# Side-chain swaps in a nanobody against a nuclear transport factor 2 family protein

The target was a nuclear transport factor 2 family protein from the Terrabacteria group.

Target sequence: MDVVEQIRERTEAMWEVYNSHDADALAAFYEPSYWTTEEEEVRANMRPFRNFGISIRPEETSPPTEIAPGQWEIRQTGHFPLGSVKLVFIWQEFDGVWLLIHTDAE

Starting nanobody, numbered sequentially along the chain: EVQLVESGGGTVQPGGSLRLSCEVSGTDFSIRLVGWDRQAPGKQRELVATINSDGTALYADSVKGRFAISRDKDKNTVYLEMNNLKPEDTAVYYCDVGKSLYGFFGPDSSWGQGTQVTVSS

Backbone model:
Amino acid sequence: MDVVEQIRERTEAMWEVYNSHDADALAAFYEPSYWTTEEEEVRANMRPFRNFGISIRPEETSPPTEIAPGQWEIRQTGHFPLGSVKLVFIWQEFDGVWLLIHTDAE
Amino acid sequence: EVQLVESGGGTVQPGGSLRLSCEVSGTDFSIRLVGWDRQAPGKQRELVATINSDGTALYADSVKGRFAISRDKDKNTVYLEMNNLKPEDTAVYYCDVGKSLYGFFGPDSSWGQGTQVTVSS
Repeated sequence: MDVVEQIRERTEAMWEVYNSHDADALAAFYEPSYWTTEEEEVRANMRPFRNFGISIRPEETSPPTEIAPGQWEIRQTGHFPLGSVKLVFIWQEFDGVWLLIHTDAE
Repeated sequence: EVQLVESGGGTVQPGGSLRLSCEVSGTDFSIRLVGWDRQAPGKQRELVATINSDGTALYADSVKGRFAISRDKDKNTVYLEMNNLKPEDTAVYYCDVGKSLYGFFGPDSSWGQGTQVTVSS
């Protein structure tokens, strides 16, 4: 499976965990030191989805693209009942596992 | 700087009604997601209701059918009509405003002291 498809599958798996509203399980998708910086905000952002029982439905808006050696960016729009958000994810492979090294919501 | 001033709390008997108000300044109210949280003693803050710029609202299951959120664009104010109040609705109620255009991606917050709602016989 090529890297583009690997990134798409990994991003889809991440969203399945996000939409299960399990922030502890979501940590496995983050590079550990990055998770330490992002954990508080991730838990806060997940709270309304858990509280209202709603999910984000992602729509890819830019395909996985290598933006630096070994670092792959995918862009999506996340849709939910109250609106949508533009999302940027940067993945890097560590010991055969793709992990998030950067996330942004615009 | 965003400022939120909550009011309208009080003490009522079970089955009673209250109307909370939140005046919002320091931001473009017309494009913000706004809502209400509550926090009971010894419990975590929970989202109660939220409304987007188009008037679409979501409610926690515990308040559906009893609470109604609305907004008045001319007064930069969001309201929570609370009907058929129950003892479990007792809490400090906080207004919140989401970040940016889409609201859900920001910290839960209230600016100020909140407004106390007490439901007791």

All structures and outcomes described here were computed, and none was measured experimentally.

## 1. N52W

In the starting design, the first reference, CDR2 residue N52 lay against the target's loop residue L82 and hydrogen-bonded to its backbone. With tryptophan there, the nanobody was a far poorer predicted binder. No reliable pose emerged, perhaps because the bulky indole could not fit where the small amide had sat.

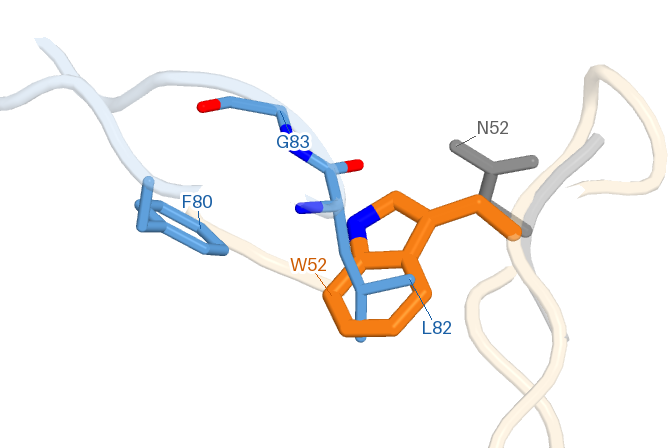
N52W overlaid on the earlier pose near target F80, L82 and G83, with the old side chain gray, the new one orange and target residues blue. Here and below, any dashes link polar atoms that lie close in one sampled model; only those that persist from model to model count as bonds in the text.

## 2. G106R

G106 in CDR3 had no consistent contact with the target. Swapping it for arginine left predicted binding essentially unchanged, and the reference stood. R106 only grazed the target's E41 and N45, apparently too lightly for its charge to help.

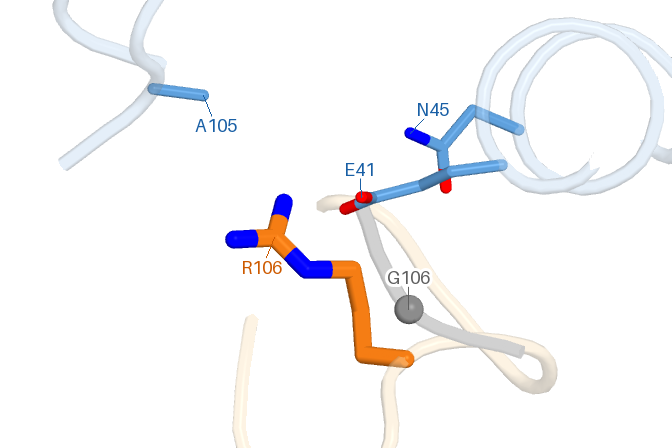
G106R with target E41, N45 and A105.

## 3. T56F, L58N and F105S

In CDR2, T56 brushed target P81 and L82, while L58 rested on F52, I54 and L82; in CDR3, F105 grazed target N45. The triple swap underperformed badly in silico and could not be placed with confidence. A polar asparagine facing a hydrophobic patch was a plausible cause, although no swap was isolated.

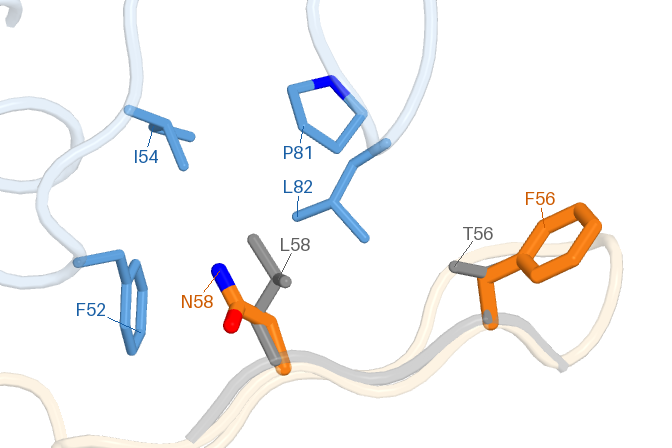
L58N and T56F overlaid on the earlier pose, with target F52, I54, P81 and L82.

## 4. T56D, Y102L and F105W

This step altered the lightly engaged T56 and F105 along with CDR3 residue Y102, which lay on the target's strand residue V85. The combination was predicted to be harmful. Without a dependable pose, losing the ring at 102 and placing a charge near nonpolar target residues remained only candidate explanations.

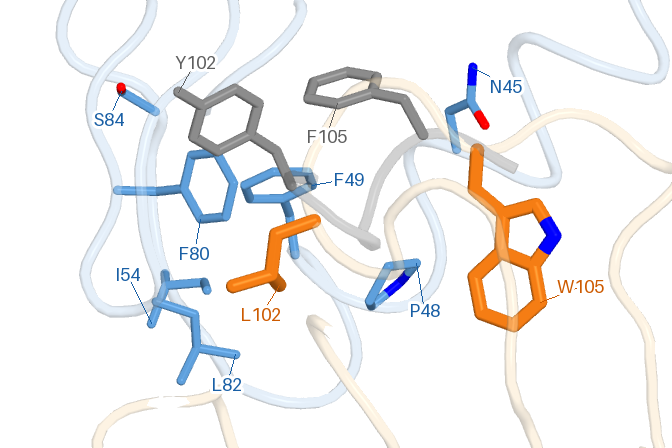
Y102L and F105W overlaid on the earlier pose, with target N45, P48, F49, I54, F80, L82 and S84.

## 5. T50S, L58I and F104Y

CDR2 residues T50 and L58 and CDR3 residue F104 all contacted target F52 and L82, with L58 also reaching I54 and F104 reaching P48. The variant was predicted to bind more weakly. Its pose was uncertain; three conservative changes on one hydrophobic patch may have added up to a poor fit.

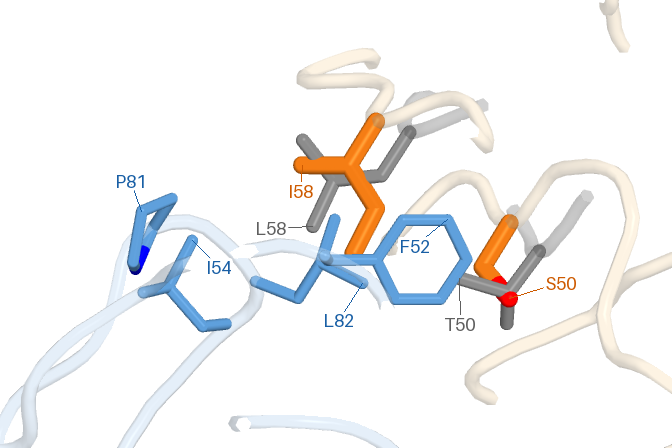
L58I and T50S with target F52, I54, P81 and L82.

## 6. T50M, G98R and Y102F

The nanobody's T50 sat on target F52 and L82, Y102 sat on V85, and G98 in CDR3 made no lasting contact. Together the swaps gave a far better predicted binder, which became the reference.

The pose shifted. F102 now nestled among target N45, F49, I56, F80, V85 and A105, a largely hydrophobic pocket between helix and strands. M50 kept contact with F52, and R98 brushed P48. Elsewhere, the nanobody's L58 gained target P81, L101 gained F52, and the G103 backbone hydrogen-bonded to N45, while N52 lost its hydrogen bond to L82. Filling the pocket probably mattered, but no single swap could be credited with the shift.

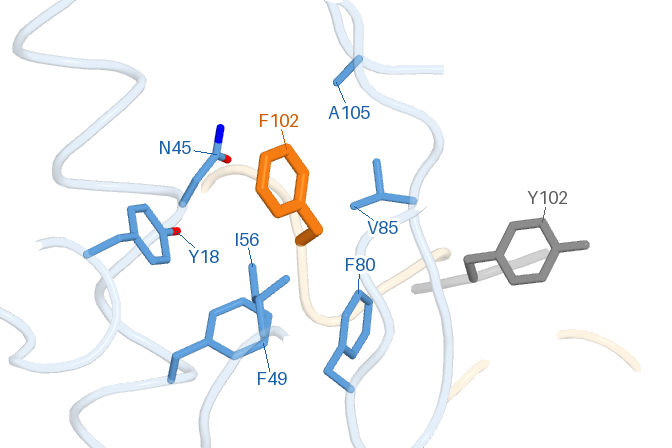
Y102F, with the old binder overlaid on the new pose, among target Y18, N45, F49, I56, F80, V85 and A105.

## 7. Y59L, R98H and F102M

Y59 in CDR2 and R98 lightly touched target F52 and P48, respectively, while F102 occupied the pocket. This variant underperformed the reference in silico. L59 still grazed F52, H98 had no regular partner, and M102 retained only V85 and A105. The nanobody's L101 and F104 lost target F52 and E41, respectively, although N52 regained its hydrogen bond. Flexible methionine probably filled the pocket less well than a ring.

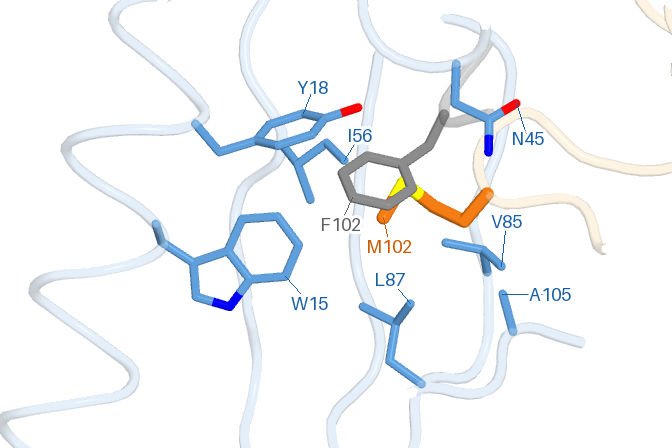
F102M, with the old binder overlaid on the new pose, among target W15, Y18, N45, I56, V85, L87 and A105.

## 8. L58N, S100N and F102Y

L58 covered target F52, I54, P81 and L82, S100 in CDR3 skimmed F80, and F102 held the pocket. The swaps were predicted to be very harmful, and no trustworthy pose was found. As in step 3, L58N put an amide against hydrophobic residues, making it a suspect but not a proven cause.

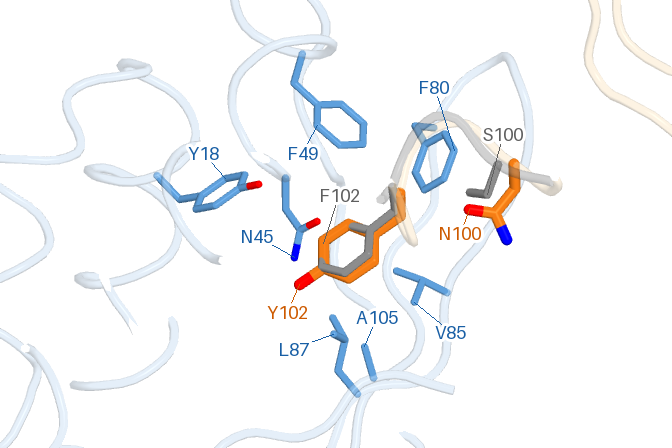
F102Y and S100N with target Y18, N45, F49, F80, V85, L87 and A105.

## 9. F104H

In the shifted pose, the nanobody's F104 lay against the target's helical E41 and A44. The histidine variant was predicted to bind more tightly and became the reference. H104 stayed against E41 and hydrogen-bonded to it, suggesting that a polar ring suited this acidic neighbor better than a phenyl group.

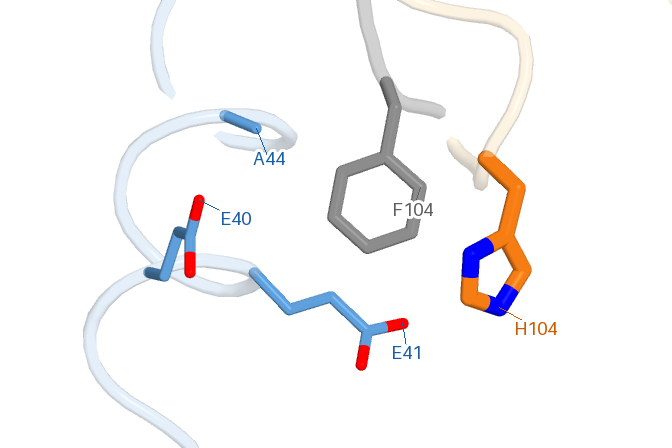
F104H with target E40, E41 and A44.

## 10. L58I

The reference's L58 contacted target F52, P81 and L82. Isoleucine was predicted to be harmless but no improvement, and was not kept. It lost P81 yet retained F52 and L82, so hydrophobic character seemed to matter more than branching.

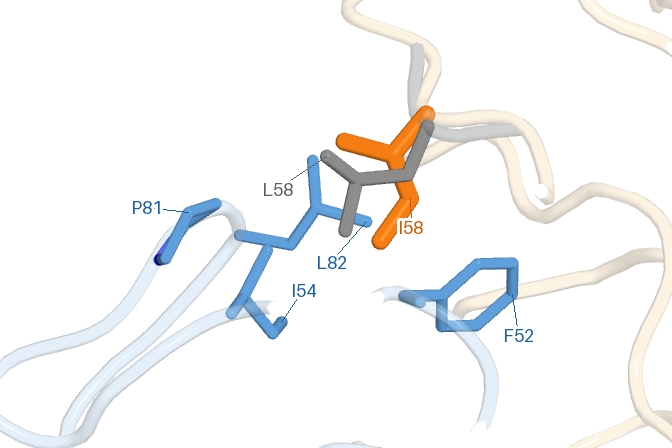
L58I with target F52, I54, P81 and L82.

## 11. Y59F, S100V and P107K

Y59 grazed target F52, S100 grazed F80 and S84, and P107 in CDR3 had no stable contact. The result was a much poorer predicted binder. F59 still brushed F52, while V100 and K107 engaged nothing consistently. The nanobody's L101 lost target F52, F102 lost F80, and R98 approached the like-charged R47. Renewed contacts from M50 and N52 to target L82 evidently did not compensate. The two CDR3 swaps may have distorted that loop.

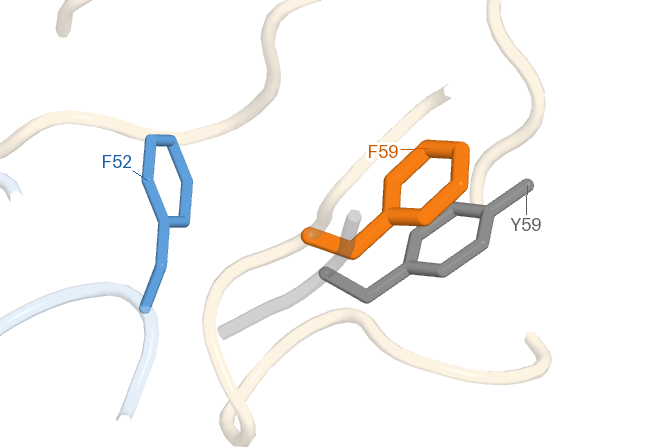
Y59F with target F52.

## 12. F102G

The nanobody's F102 contacted target N45, F49, I56, F80, V85, L87 and A105. With glycine, it was predicted to bind far more weakly. G102 barely reached N45 and F49, and the return of N52's hydrogen bond to target L82 did not offset this. The lone swap pointed to the pocket-filling side chain as an anchor, although added loop flexibility may have contributed.

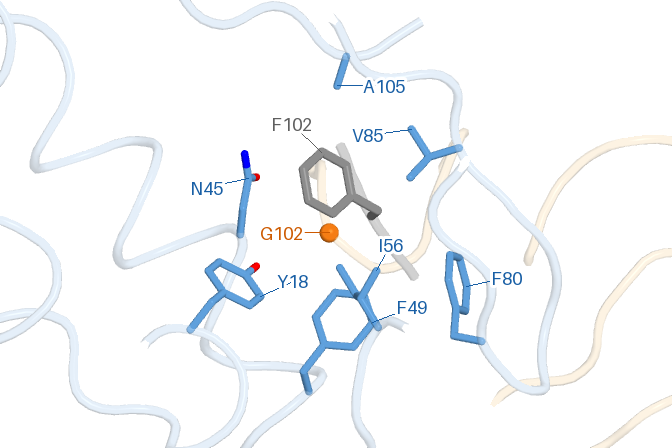
F102G with target Y18, N45, F49, I56, F80, V85 and A105.

## 13. L33V, M50T and H104Y

L33 in CDR1 leaned on target L82, M50 lay on F52, and H104 hydrogen-bonded to E41. The variant fell far short of the reference in silico. V33 scarcely reached L82, T50 contacted F52 and L82, and Y104 left E41 for P48, while the nanobody's F105 picked up target R47. Two shortened side chains and a lost hydrogen bond could each have contributed.

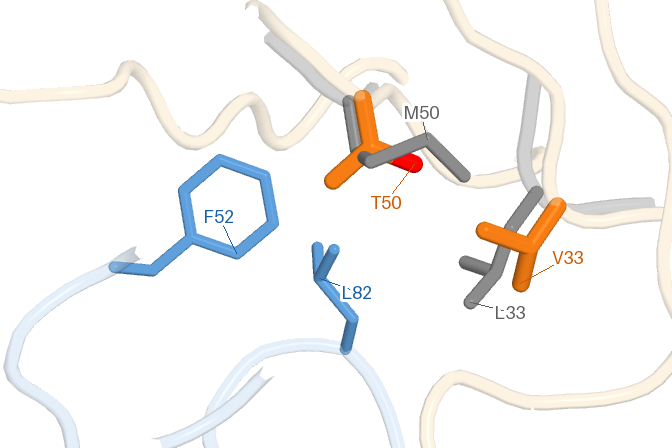
M50T and L33V with target F52 and L82.

## 14. G106S

The nanobody's G106 still had no regular partner on the target. Serine was predicted to be neutral and was not adopted. It made no consistent contact either, supporting the view from step 2 that this position was peripheral.

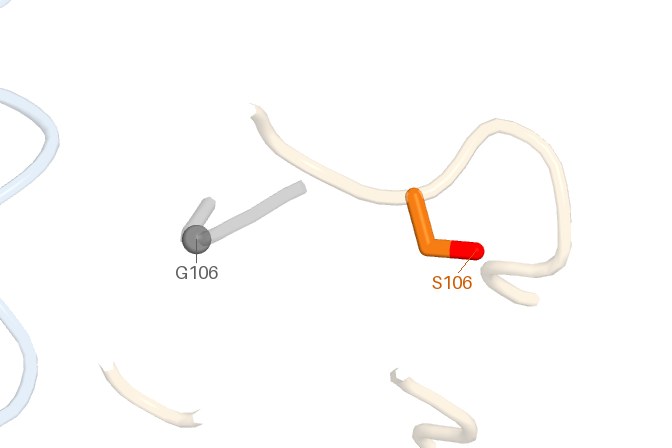
G106S, with the old binder overlaid on the new pose and no target residue close enough to draw.

## 15. M50A, N52P and L101K

M50 and N52 rested on target F52 and L82, respectively, and L101 in CDR3 spanned P48, F49, F52 and F80. These swaps produced a far poorer predicted binder with no credible pose. Lysine brought a charge to an aromatic surface, alanine removed packing, and proline may have strained CDR2; their effects could not be separated.

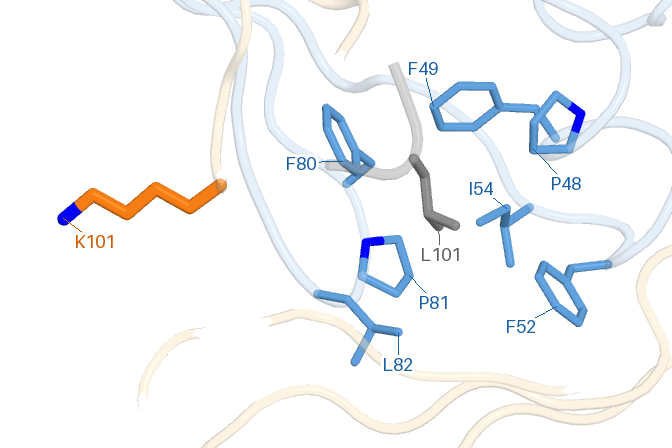
L101K overlaid on the earlier pose, with target P48, F49, F52, I54, F80, P81 and L82.

## 16. I31R, Y59F and F105Y

Neither I31 in CDR1 nor F105 contacted the target consistently, and Y59 only skimmed its F52. This variant outperformed the reference in silico and replaced it. R31 and Y105 found no steady partners, F59 still skimmed F52, and the nanobody's L101 lost target F80. The contacts did not explain the gain.

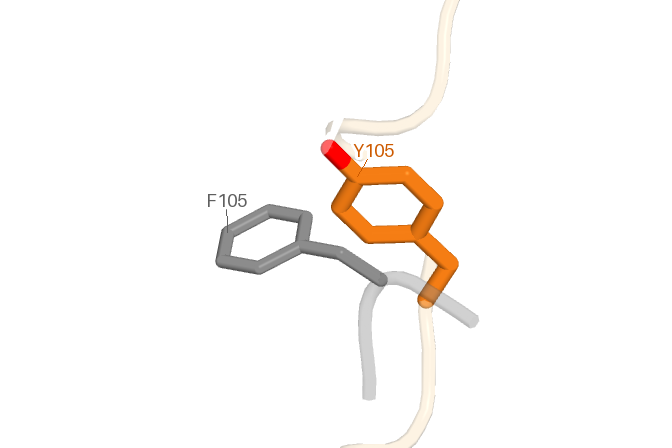
F105Y, with no target residue close enough to draw.

## 17. F102Y

The nanobody's F102 sat among target N45, F49, I56, F80, V85 and A105. Tyrosine performed about equally in silico, so phenylalanine stayed. Y102 kept all those neighbors and added L87, while framework residue L47 lost a backbone hydrogen bond to target N51. The pocket appeared to accept either ring, suggesting that hydroxyl removal alone did not explain step 6 and that the companion swaps drove the loss in step 8.

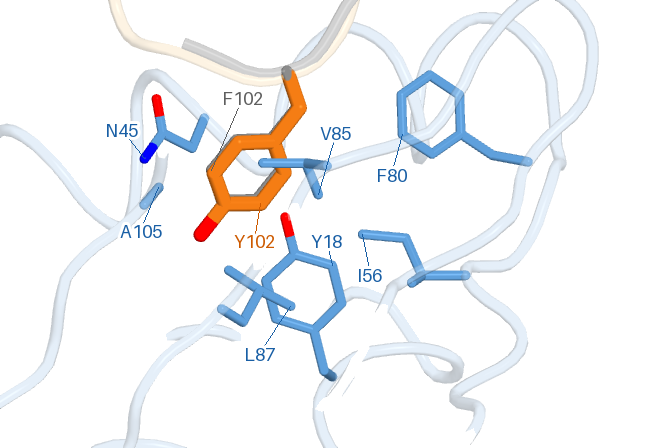
F102Y with target Y18, N45, I56, F80, V85, L87 and A105.

## 18. N52K, L101M and F102Y

N52 lay against target L82, L101 covered P48, F49 and F52, and F102 filled the pocket. The variant was predicted to bind more weakly and was set aside. K52 stayed on L82, M101 added I54 and L82, and Y102 added L87, but the nanobody's L47 lost its packing against target N51. Since F102Y alone was neutral, the charged lysine or flexible methionine was the likelier cause, despite the broader contact.

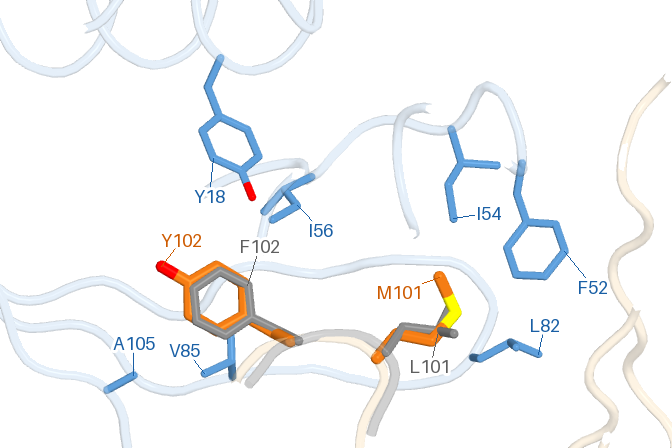
F102Y and L101M with target Y18, F52, I54, I56, L82, V85 and A105.

## The final design and what the target wants

The best design came from step 16 and carried I31R, T50M, Y59F, G98R, Y102F, F104H and F105Y. It was a far better predicted binder than the start, with a moderately confident modelled interface.

Final nanobody: EVQLVESGGGTVQPGGSLRLSCEVSGTDFSRRLVGWDRQAPGKQRELVAMINSDGTALFADSVKGRFAISRDKDKNTVYLEMNNLKPEDTAVYYCDVRKSLFGHYGPDSSWGQGTQVTVSS

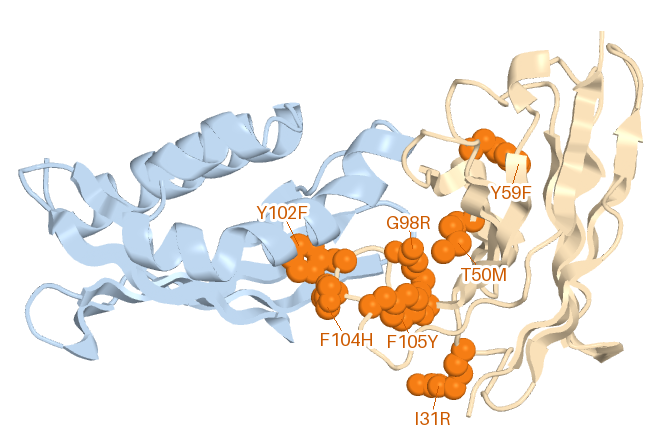
The final complex, with the target pale blue, the nanobody pale orange and side chains that differ from the start as orange spheres.

Most clearly, the predictions favored phenylalanine or tyrosine at nanobody position 102, filling the pocket formed by target N45, F49, I56, F80, V85 and A105. Beside it, L101 covered target P48, F49 and F52, and the G103 backbone hydrogen-bonded to N45. They also favored nonpolar side chains around target F52 and L82, supplied by L33, M50 and leucine or isoleucine at 58. The nanobody's small polar N52 and T56 flanked target L82, while framework L47 met P48, N51 and F52. Histidine at 104 was predicted to be helpful near target E41, although that contact was not a steady feature of the final model.

The predictions argued against glycine at 102 and tryptophan at 52. Less certainly, because the swaps came in groups, they disfavored nonaromatic residues at 102, polar or charged residues at 58 and 101, shorter side chains at 33 and 50, and lysine or proline at 52. Position 106 tolerated both swaps tried but offered no predicted gain.